User: My target is a bacterial YCII-related domain-containing protein, possibly just one domain of it, and my binder is an antibody Fv.

Target sequence: MARAQLLQFIYTLEPVRPEVVTDPNVWTEKDEQTFQRHWAYLSKATEEGIVILAGRAQDGQGPAICVFEAKSEAEARTFMESDPFVAEGFARARLHPFRVALQRKQKI

Starting design: VH: QVQLVESGGGLVKPGGSLRLSCAASGFKLEVFGVSWVRQAPGKGLEWVGRIRNWWVDGTTDYAAPVKGRFTFSRDDSKNTLYLQMSSLKTEDTALYYCTTKKVDEDDDDKVFEYWGQGTLVTVSS VL: DIQMTQSPSSLSASVGDRVTITCRASQSIKNFLNWYQQKPGKAPKFLIYAASKLGGGVPSRFRGSGSGTDFTLTISSLQPEDFATYYCQQKSGLTSTFGQGTKVEIK

Backbone model:
């Protein structure tokens, strides 16, 4: 049985306190715990095939992003809002419909 | 299962150099913070330094006695952190541990800290 | 650097005793304090973080308290496996320091 076609989305993450990117001294133990929950959330979703790609710009200026699949915008928004970075108030998120235009082949 | 294994310890003369390794399994070392702690024979614990998590770009901090002489580096393909030690002194003689702290994936109210077995560095004439 | 001073340096206690170890910081470290247990020939074992929060898998007979400069580790009923050396560690800034340790001996 073919699965229902999934839609693709991207969300961006911007820290509520931008200094956490540029000044490591402001990073708290609570921030560390939120990061570890965020990592677990996206790692599990990647293993399950929900997340296509997640990453962060390395220049302190560009975005952190998550590209993923969902059945609807409502489900996509729930997925984004359930990310511990969003749910725990570490980062603001913006959701957009998306289309993966090109992707390199994965190794077997 | 998270594991850390230190290696590279040995006997070295004062002024010499040595590189320790901390090999990680069960987590991505480039993502999570790691600390080094040493213990001289029969003495207490001494914090050496740390490399922070991925979100703060793996910034490093060192204890005053080692600052300028010890440097961290990573090989992400081997999931391994290196501690490069130079200008070694007899007071650097110790068992060197690497350690990481992780929130439990199944119960996010629980925090575990994982330690390796240590690798012995002896600085002696 | 922030100095951490533990008291006592050693103590003797019997199984079932209540044991109290103190740790004093040279300046305020808020609640950024950990406690560790170490047995001879073994790596340290993480007990307490954030002054009072139990690490995963740590028995409830261990309790941490305090804030600012004065901290306490209490073992409510000492067990044979609890004789060890205990260390506090502050993590309030860029660097970290351990206390000198407290050896708990059974007697």
């Amino acid at each position: 049985m073919a699965r229902a076609q999934l839609l693709q989305f991207i969300y961006t993450l911007e820290p509520v306190r931008p200094e956490v990117v540029t000044d490591p001294n402001v990073w708290t133990e609570k921030d560390e715990q939120t990061f570890q929950r965020h990592w677990a959330y996206l790692s599990k979703a990647t293993e399950e095939g929900i997340v296509i790609l997640a990453g962060r710009a390395q220049d302190g200026q560009g975005p952190a992003i998550c590209v993923f699949e969902a059945k609807s915008e409502a489900e996509a928004r729930t997925f984004m809002e359930s990310d511990p970075f969003v749910a725990e108030g570490f980062a603001r998120a913006r959701l957009h419909p998306f289309r993966v235009a090109l992707q390199r082949k994965q190794k077997i | 299962q998270v594991q850390l294994v230190e290696s590279g310890g040995g006997l070295v003369k004062p002024g010499g150099s040595l590189r320790l390794s901390c090999a990680a399994s069960g987590f991505k070392l480039e993502v999570f913070g790691v600390s080094w702690v040493r213990q001289a024979p029969g003495k207490g614990l001494e914090w050496v330094g740390r490399i922070r998590n991925w979100w703060v770009d793996g910034t490093t901090d060192y204890a005053a006695p080692v600052k300028g002489r010890f440097t961290f580096s990573r090989d992400d393909s081997k999931n391994t952190l290196y501690l490069q030690m130079s200008s070694l002194k007899t007071e650097d003689t110790a068992l060197y541990y690497c350690t990481t702290k992780k929130v439990d994936e199944d119960d996010d109210d629980k925090v575990f800290e994982y330690w390796g077995q240590g690798t012995l560095v002896t600085v002696s004439s | 650097d922030i100095q951490m001073t533990q008291s006592p340096s050693s103590l003797s206690a019997s199984v079932g005793d209540r044991v109290t170890i103190t740790c004093r910081a040279s300046q305020s470290i808020k609640n950024f304090l950990n406690w560790y247990q170490q047995k001879p020939g073994k790596a340290p074992k993480f007990l307490i973080y954030a002054a009072s929060k139990l690490g995963g898998g740590v028995p409830s007979r261990f309790r941490g308290s305090g804030s600012g400069t004065d901290f306490t580790l209490t073992i409510s009923s000492l067990q044979p496996e609890d004789f060890a050396t205990y260390y506090c560690q502050q993590k309030s800034g860029l660097t970290s320091t351990f206390g000198q340790g407290t050896k708990v001996e059974i007697k």

Where is the site?

Expert: It is largely helical, including the target's Pro24, Asn25 and the stretch from Glu29 to Trp39, with Trp27 in a loop and Arg56 on a strand. Binder residues carry H: for heavy or L: for light, target residues have no prefix, and numbering is sequential along each chain. All structures and binding effects here are computed, not measured.

User: Judge the H:N53I and H:E105L variant: does binding drop?

Expert: No, it is predicted to hold steady, so the starting design remains the running best. In CDR-H2, H:Asn53 hydrogen-bonds to Glu32 and rests against Phe35, while H:Glu105 in CDR-H3 only grazes Ala40. Isoleucine cannot make that hydrogen bond, but the variant's pose is too uncertain to show what replaces it.

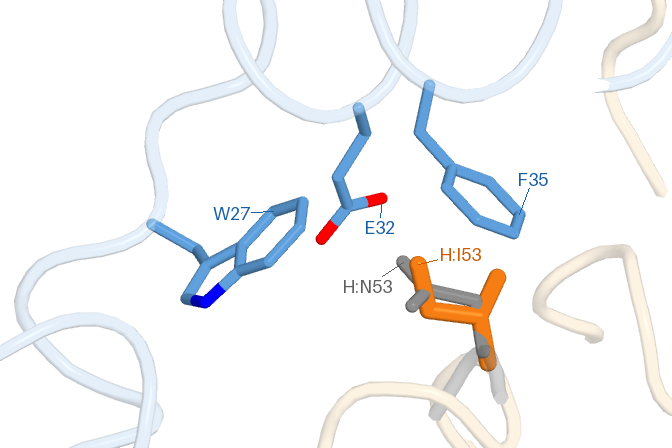
H:N53I beside Trp27, Glu32 and Phe35, with the old side chain gray, the new one orange and target residues blue. These views use one predicted model apiece and draw its polar contacts as dashes; a bond that most other predictions lack is treated as absent in the text.

User: Would ordering H:V56L with H:K101L give me a better binder?

Expert: Yes, a far better one by prediction, and this becomes the running best. In CDR-H2, H:Val56 contacts Pro24 and Trp27, and leucine keeps the Trp27 contact. In CDR-H3, leucine trades H:Lys101's salt bridge to Glu29 for packing against it, keeping the backbone hydrogen bond to Gln36. H:Trp54 also reaches Trp39. The salt bridge appears dispensable, though neither substitution can be credited alone.

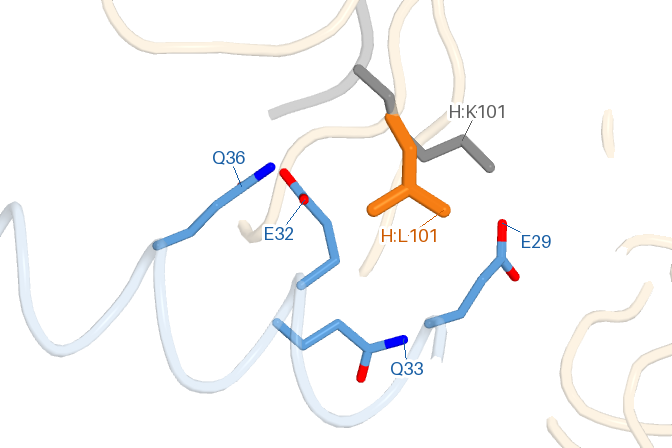
H:K101L with Glu29, Glu32, Gln33 and Gln36.

User: Does L:L94G make the binder stick better?

Expert: Yes, predicted binding improves, and the running best now includes it. L:Leu94 in CDR-L3 lies against Pro24 and Asn25, whereas glycine just brushes Asn25. H:Arg52 gains a hydrogen bond to Asn25, and H:Trp55 picks up Val20 and Val21 while leaving Ala64. Removing the side chain may let the heavy chain settle more favorably.

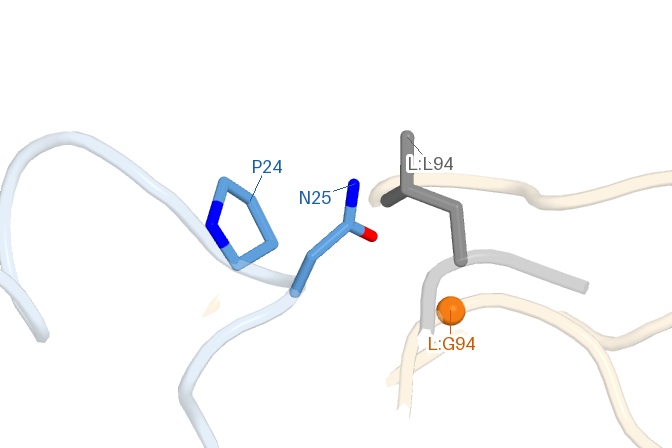
L:L94G with Pro24 and Asn25.

User: Thinking about H:V103N. Worth it?

Expert: Probably not; binding is predicted to fall. H:Val103 in CDR-H3 nestles against Gln33 and Gln36, and its backbone hydrogen-bonds to Gln36. Asparagine keeps the Gln36 contacts but replaces the Gln33 packing with a hydrogen bond to that residue's backbone. The new bond may not repay the lost nonpolar fit and the cost of stripping water from an amide.

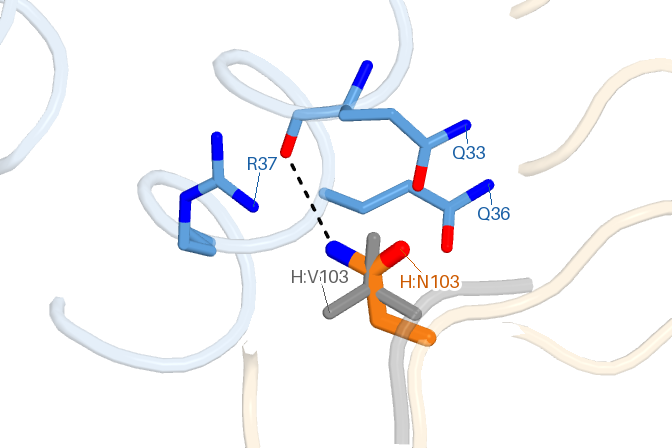
H:V103N with Gln33, Gln36 and Arg37.

User: Tell me if H:F32L with H:L101N compromises binding.

Expert: No, predicted binding is intact, though no better, so neither is kept. Leucine takes over the Gln36 contact of H:Phe32 in CDR-H1. H:Asn101 loses leucine's contact with Glu29 but preserves the backbone bond to Gln36, and H:Val111 meets Gln33. This suggests that position 101 need not be hydrophobic.

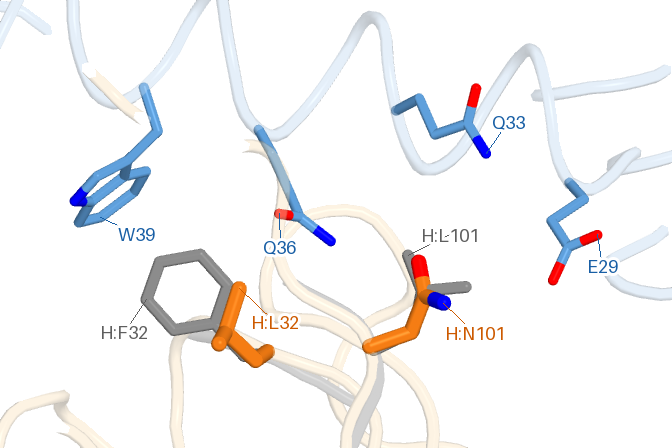
H:L101N and H:F32L with Glu29, Gln33, Gln36 and Trp39.

User: Is it correct that H:N53T with H:L101I outperforms the running best?

Expert: No, it is predicted to underperform by a wide margin. Threonine loses H:Asn53's bond to Glu32 and scarcely reaches Phe35. Isoleucine keeps the Gln36 backbone bond but leaves Glu29. H:Arg52 exchanges its Asn25 bond for a salt bridge to Glu32, and H:Trp54 loses Arg56. Since the previous design tolerates losing the Glu29 contact, the CDR-H2 changes look more suspect, although isoleucine's branching could also matter.

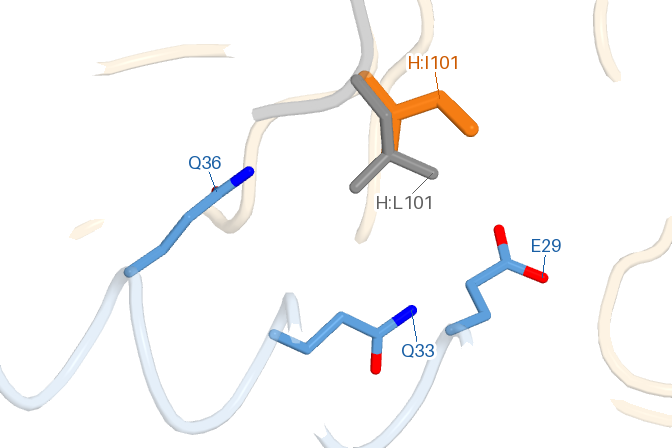
H:L101I with Glu29, Gln33 and Gln36.

User: Judge H:V31I with L:G94L: does binding drop?

Expert: Yes, it drops in the prediction. In CDR-H1, isoleucine contacts Phe35 and Trp39 just as valine does. The restored L:Leu94 presses on Asn25, while H:Arg52 loses its bond there and H:Trp54 loses Trp39. This partly reverses the changes seen with L:L94G, pointing to the leucine without clearing the isoleucine.

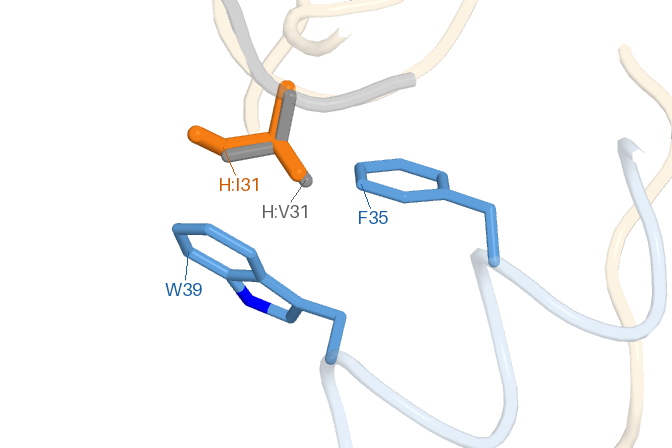
H:V31I with Phe35 and Trp39.

User: Would ordering H:N53G with H:V111A get me a better binder?

Expert: No, a much worse one is expected. Glycine gives up both Glu32 and Phe35, and alanine loses H:Val111's faint contact with Gln33 from CDR-H3. H:Arg52 again pairs with Glu32, abandoning Asn25 and its packing on Pro24. The recurrence suggests that H:Asn53 helps organize this loop by occupying Glu32, although the earlier design with isoleucine there shows no predicted loss.

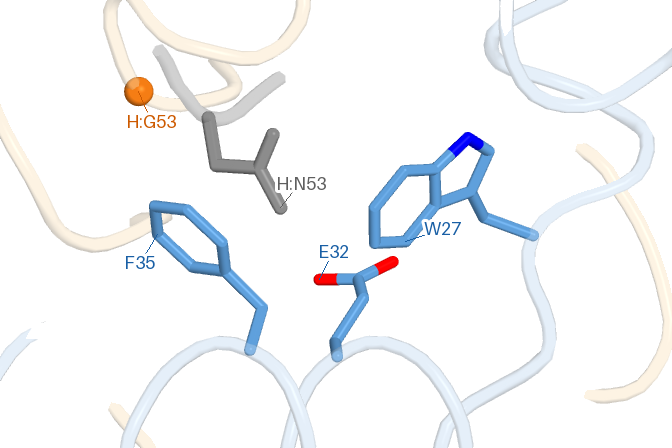
H:N53G with Trp27, Glu32 and Phe35.

User: Do H:V103H and L:G94M make it stick better?

Expert: No, they make predicted binding far worse. Both add bulk, where H:Val103 fits against Gln33 and Gln36 and where L:Gly94 leaves room beside Asn25. Crowding is plausible, but no reliable pose emerges, so contacts cannot explain the loss.

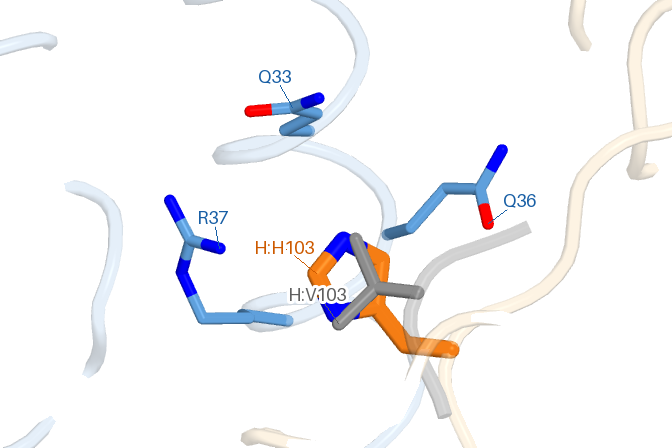
H:V103H with Gln33, Gln36 and Arg37.

User: Considering H:L56S with H:D57V. Worth it?

Expert: Probably not; a large fall in binding is predicted. In the running best, H:Leu56 covers Pro24 and Trp27, which serine hardly reaches. H:Asp57 only skims Gln58, and valine makes similarly faint contact with Arg56 and Gln58. H:Trp55 also loses Val20 and Val21, and H:Asp108 loses its backbone bond to Arg37. Uncovering the nonpolar rings probably hurts, as may removing an acid near Arg56.

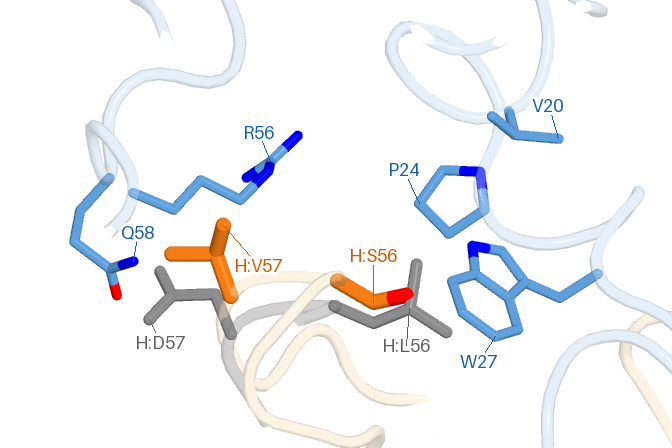
H:L56S and H:D57V with Val20, Pro24, Trp27, Arg56 and Gln58.

User: Tell me whether H:W55Y with L:F32E compromises binding.

Expert: It doesn't; it strengthens predicted binding, giving a new running best. H:Trp55 in CDR-H2 sits among Val21, Trp27, Phe35, Arg56, Phe85 and Phe90. Tyrosine retains these and the backbone bond to Arg56, shedding Pro15 and Val20. In CDR-L1, glutamate contacts Thr28 as phenylalanine does. A smaller ring evidently fits this aromatic pocket, but the contacts do not reveal the source of the gain.

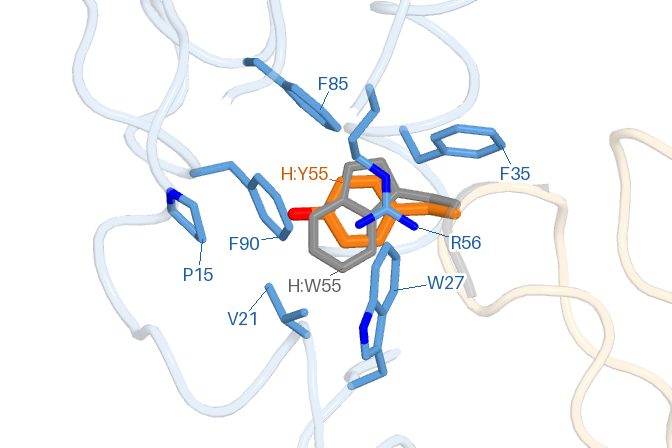
H:W55Y with Pro15, Val21, Trp27, Phe35, Arg56, Phe85 and Phe90.

User: Is it correct that H:Y55M with H:V111L beats the running best?

Expert: No, it is expected to underperform. Methionine keeps Trp27, Phe35, Phe85 and the backbone bond, but loses packing against Val21, Arg56 and Phe90. H:Leu111 makes firmer contact with Gln33 than valine does. The likeliest reading is that a flexible chain fills the pocket less well than a flat ring.

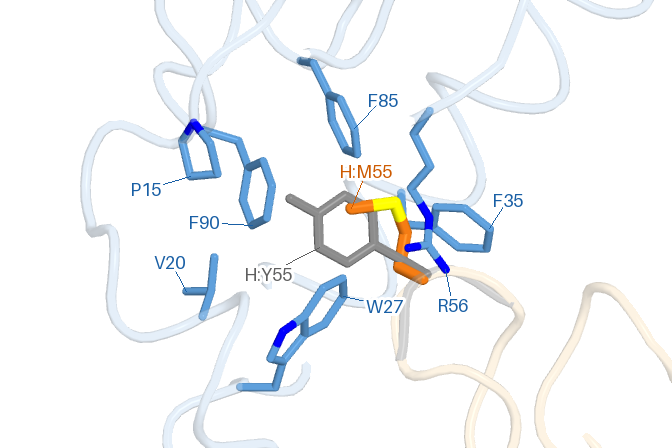
H:Y55M with Pro15, Val20, Trp27, Phe35, Arg56, Phe85 and Phe90.

User: Judge H:V31A: does binding drop?

Expert: No, it holds steady in the prediction, and the running best keeps valine. Alanine still touches Trp39 but loses Phe35, which H:Trp54 now contacts. That neighbor may compensate for the smaller side chain.

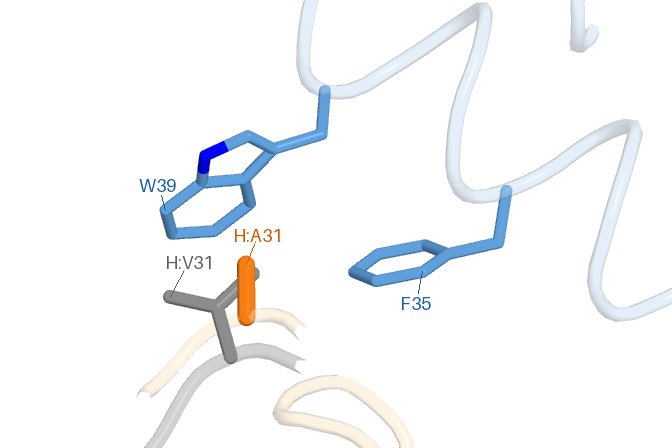
H:V31A with Phe35 and Trp39.

User: Would ordering H:L29I with H:G33P give me a better binder?

Expert: Yes, a better binder is predicted, and both join the running best. Both lie in CDR-H1, where position 29 has no consistent target contact before or after. H:Gly33 barely meets Glu32, whereas proline packs against it. Proline may also stiffen the loop, though an indirect contribution from isoleucine remains possible.

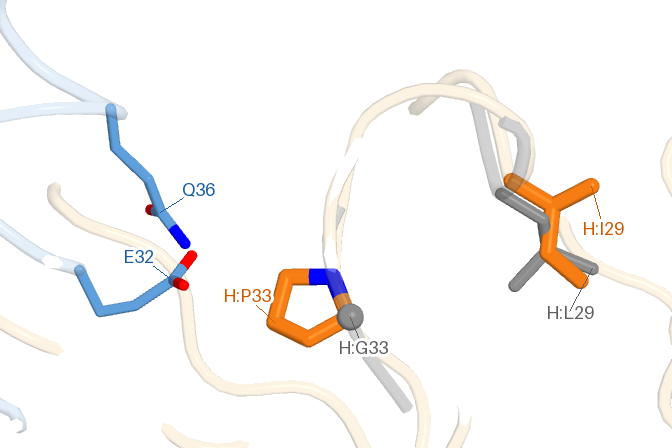
H:G33P and H:L29I with Glu32 and Gln36.

User: Does combining H:Y55I and H:V103L make it stick better?

Expert: No, computed binding is much worse. The design removes the ring lodged among Trp27, Phe35, Phe85 and Phe90 and lengthens the side chain against Gln33 and Gln36. Either could spoil the fit, but the pose is too uncertain to tell.

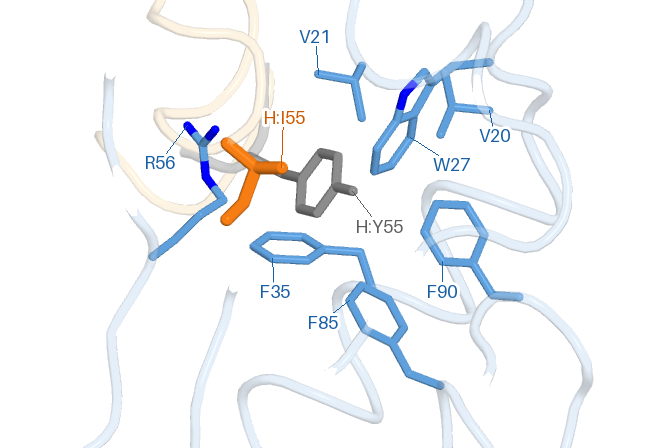
H:Y55I with Val20, Val21, Trp27, Phe35, Arg56, Phe85 and Phe90.

User: Thinking about H:P33A with H:V103P. Worth it?

Expert: Probably not; binding is predicted to fall sharply. Alanine retains little of proline's contact with Glu32. H:Pro103 keeps Gln33 but loses Gln36, including the backbone hydrogen bond, which fits proline's lack of an amide hydrogen. The backbone bonds from H:Leu101 to Gln36 and H:Asp108 to Arg37 also vanish, as does H:Asp57's salt bridge to Arg56. CDR-H3 seems to lose its hold on the helix.

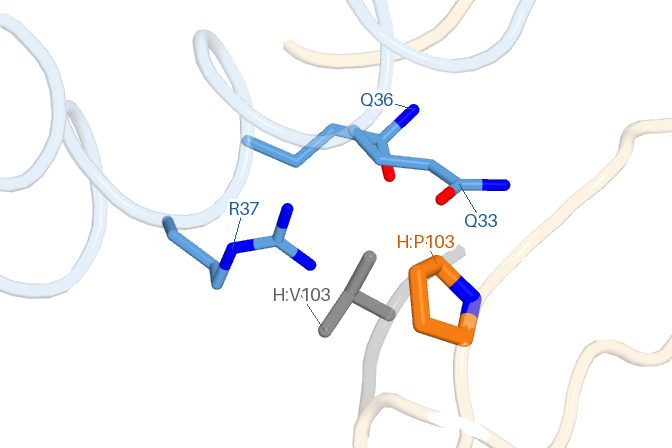
H:V103P with Gln33, Gln36 and Arg37.

User: Tell me if H:R52V with L:G94Q compromises binding.

Expert: Yes, predicted binding is compromised. H:Arg52 in CDR-H2 lies along Pro24 and hydrogen-bonds to its backbone and to Asn25, while valine only grazes Pro24. L:Gln94 adds packing and a backbone hydrogen bond with Asn25, but H:Asp57 loses its salt bridge. The new contacts apparently cannot replace the arginine's, and the glutamine may itself carry a cost.

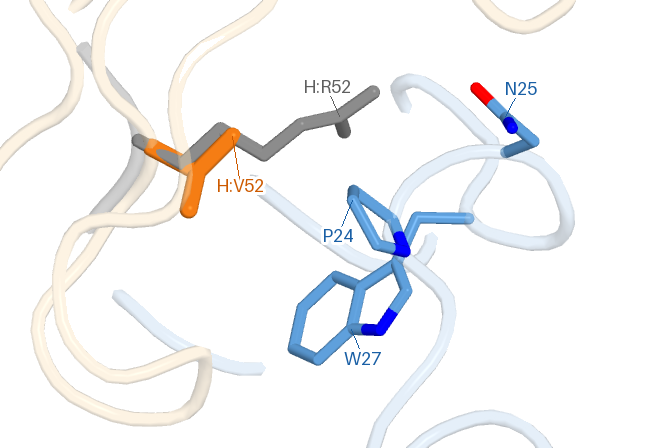
H:R52V with Pro24, Asn25 and Trp27.

User: Which design is best overall, and what does this target want?

Expert: The best carries H:L29I, H:G33P, H:W55Y, H:V56L, H:K101L, L:F32E and L:L94G. It has a confidently modelled interface and far better predicted binding than the start.

Final design: VH: QVQLVESGGGLVKPGGSLRLSCAASGFKIEVFPVSWVRQAPGKGLEWVGRIRNWYLDGTTDYAAPVKGRFTFSRDDSKNTLYLQMSSLKTEDTALYYCTTLKVDEDDDDKVFEYWGQGTLVTVSS VL: DIQMTQSPSSLSASVGDRVTITCRASQSIKNELNWYQQKPGKAPKFLIYAASKLGGGVPSRFRGSGSGTDFTLTISSLQPEDFATYYCQQKSGGTSTFGQGTKVEIK

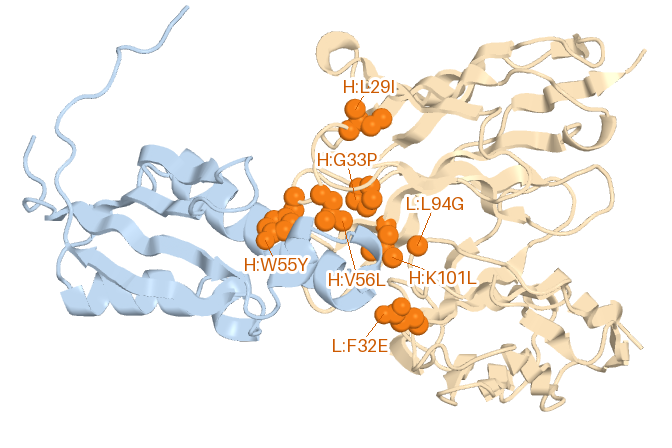
The whole final complex, with the target pale blue, the binder pale orange and side chains that differ from the start as orange spheres.

The predictions favor an aromatic residue at H:55 among Trp27, Phe35, Phe85 and Phe90, with tyrosine in the best design, and leucine at H:56 over Pro24 and Trp27. Around these, they favor H:Arg52 bonding to Pro24 and Asn25, H:Asn53 and H:Pro33 meeting Glu32, and H:Asp57 near Arg56. Along the helix, they favor compact, nonpolar H:Val103 and backbone bonds from H:101 and H:103 to Gln36 and from H:108 to Arg37. At L:94, glycine fares best. H:31 tolerates alanine, and H:101 needs no positive charge.

The predictions disfavor polar, bulkier or proline replacements at H:103, nonaromatic residues at H:55, large side chains at L:94, and shrinking H:52, H:53 or H:56. Most of these preferences rest on paired substitutions, and the clearest individual evidence is for L:Gly94 over leucine and H:Val103 over asparagine.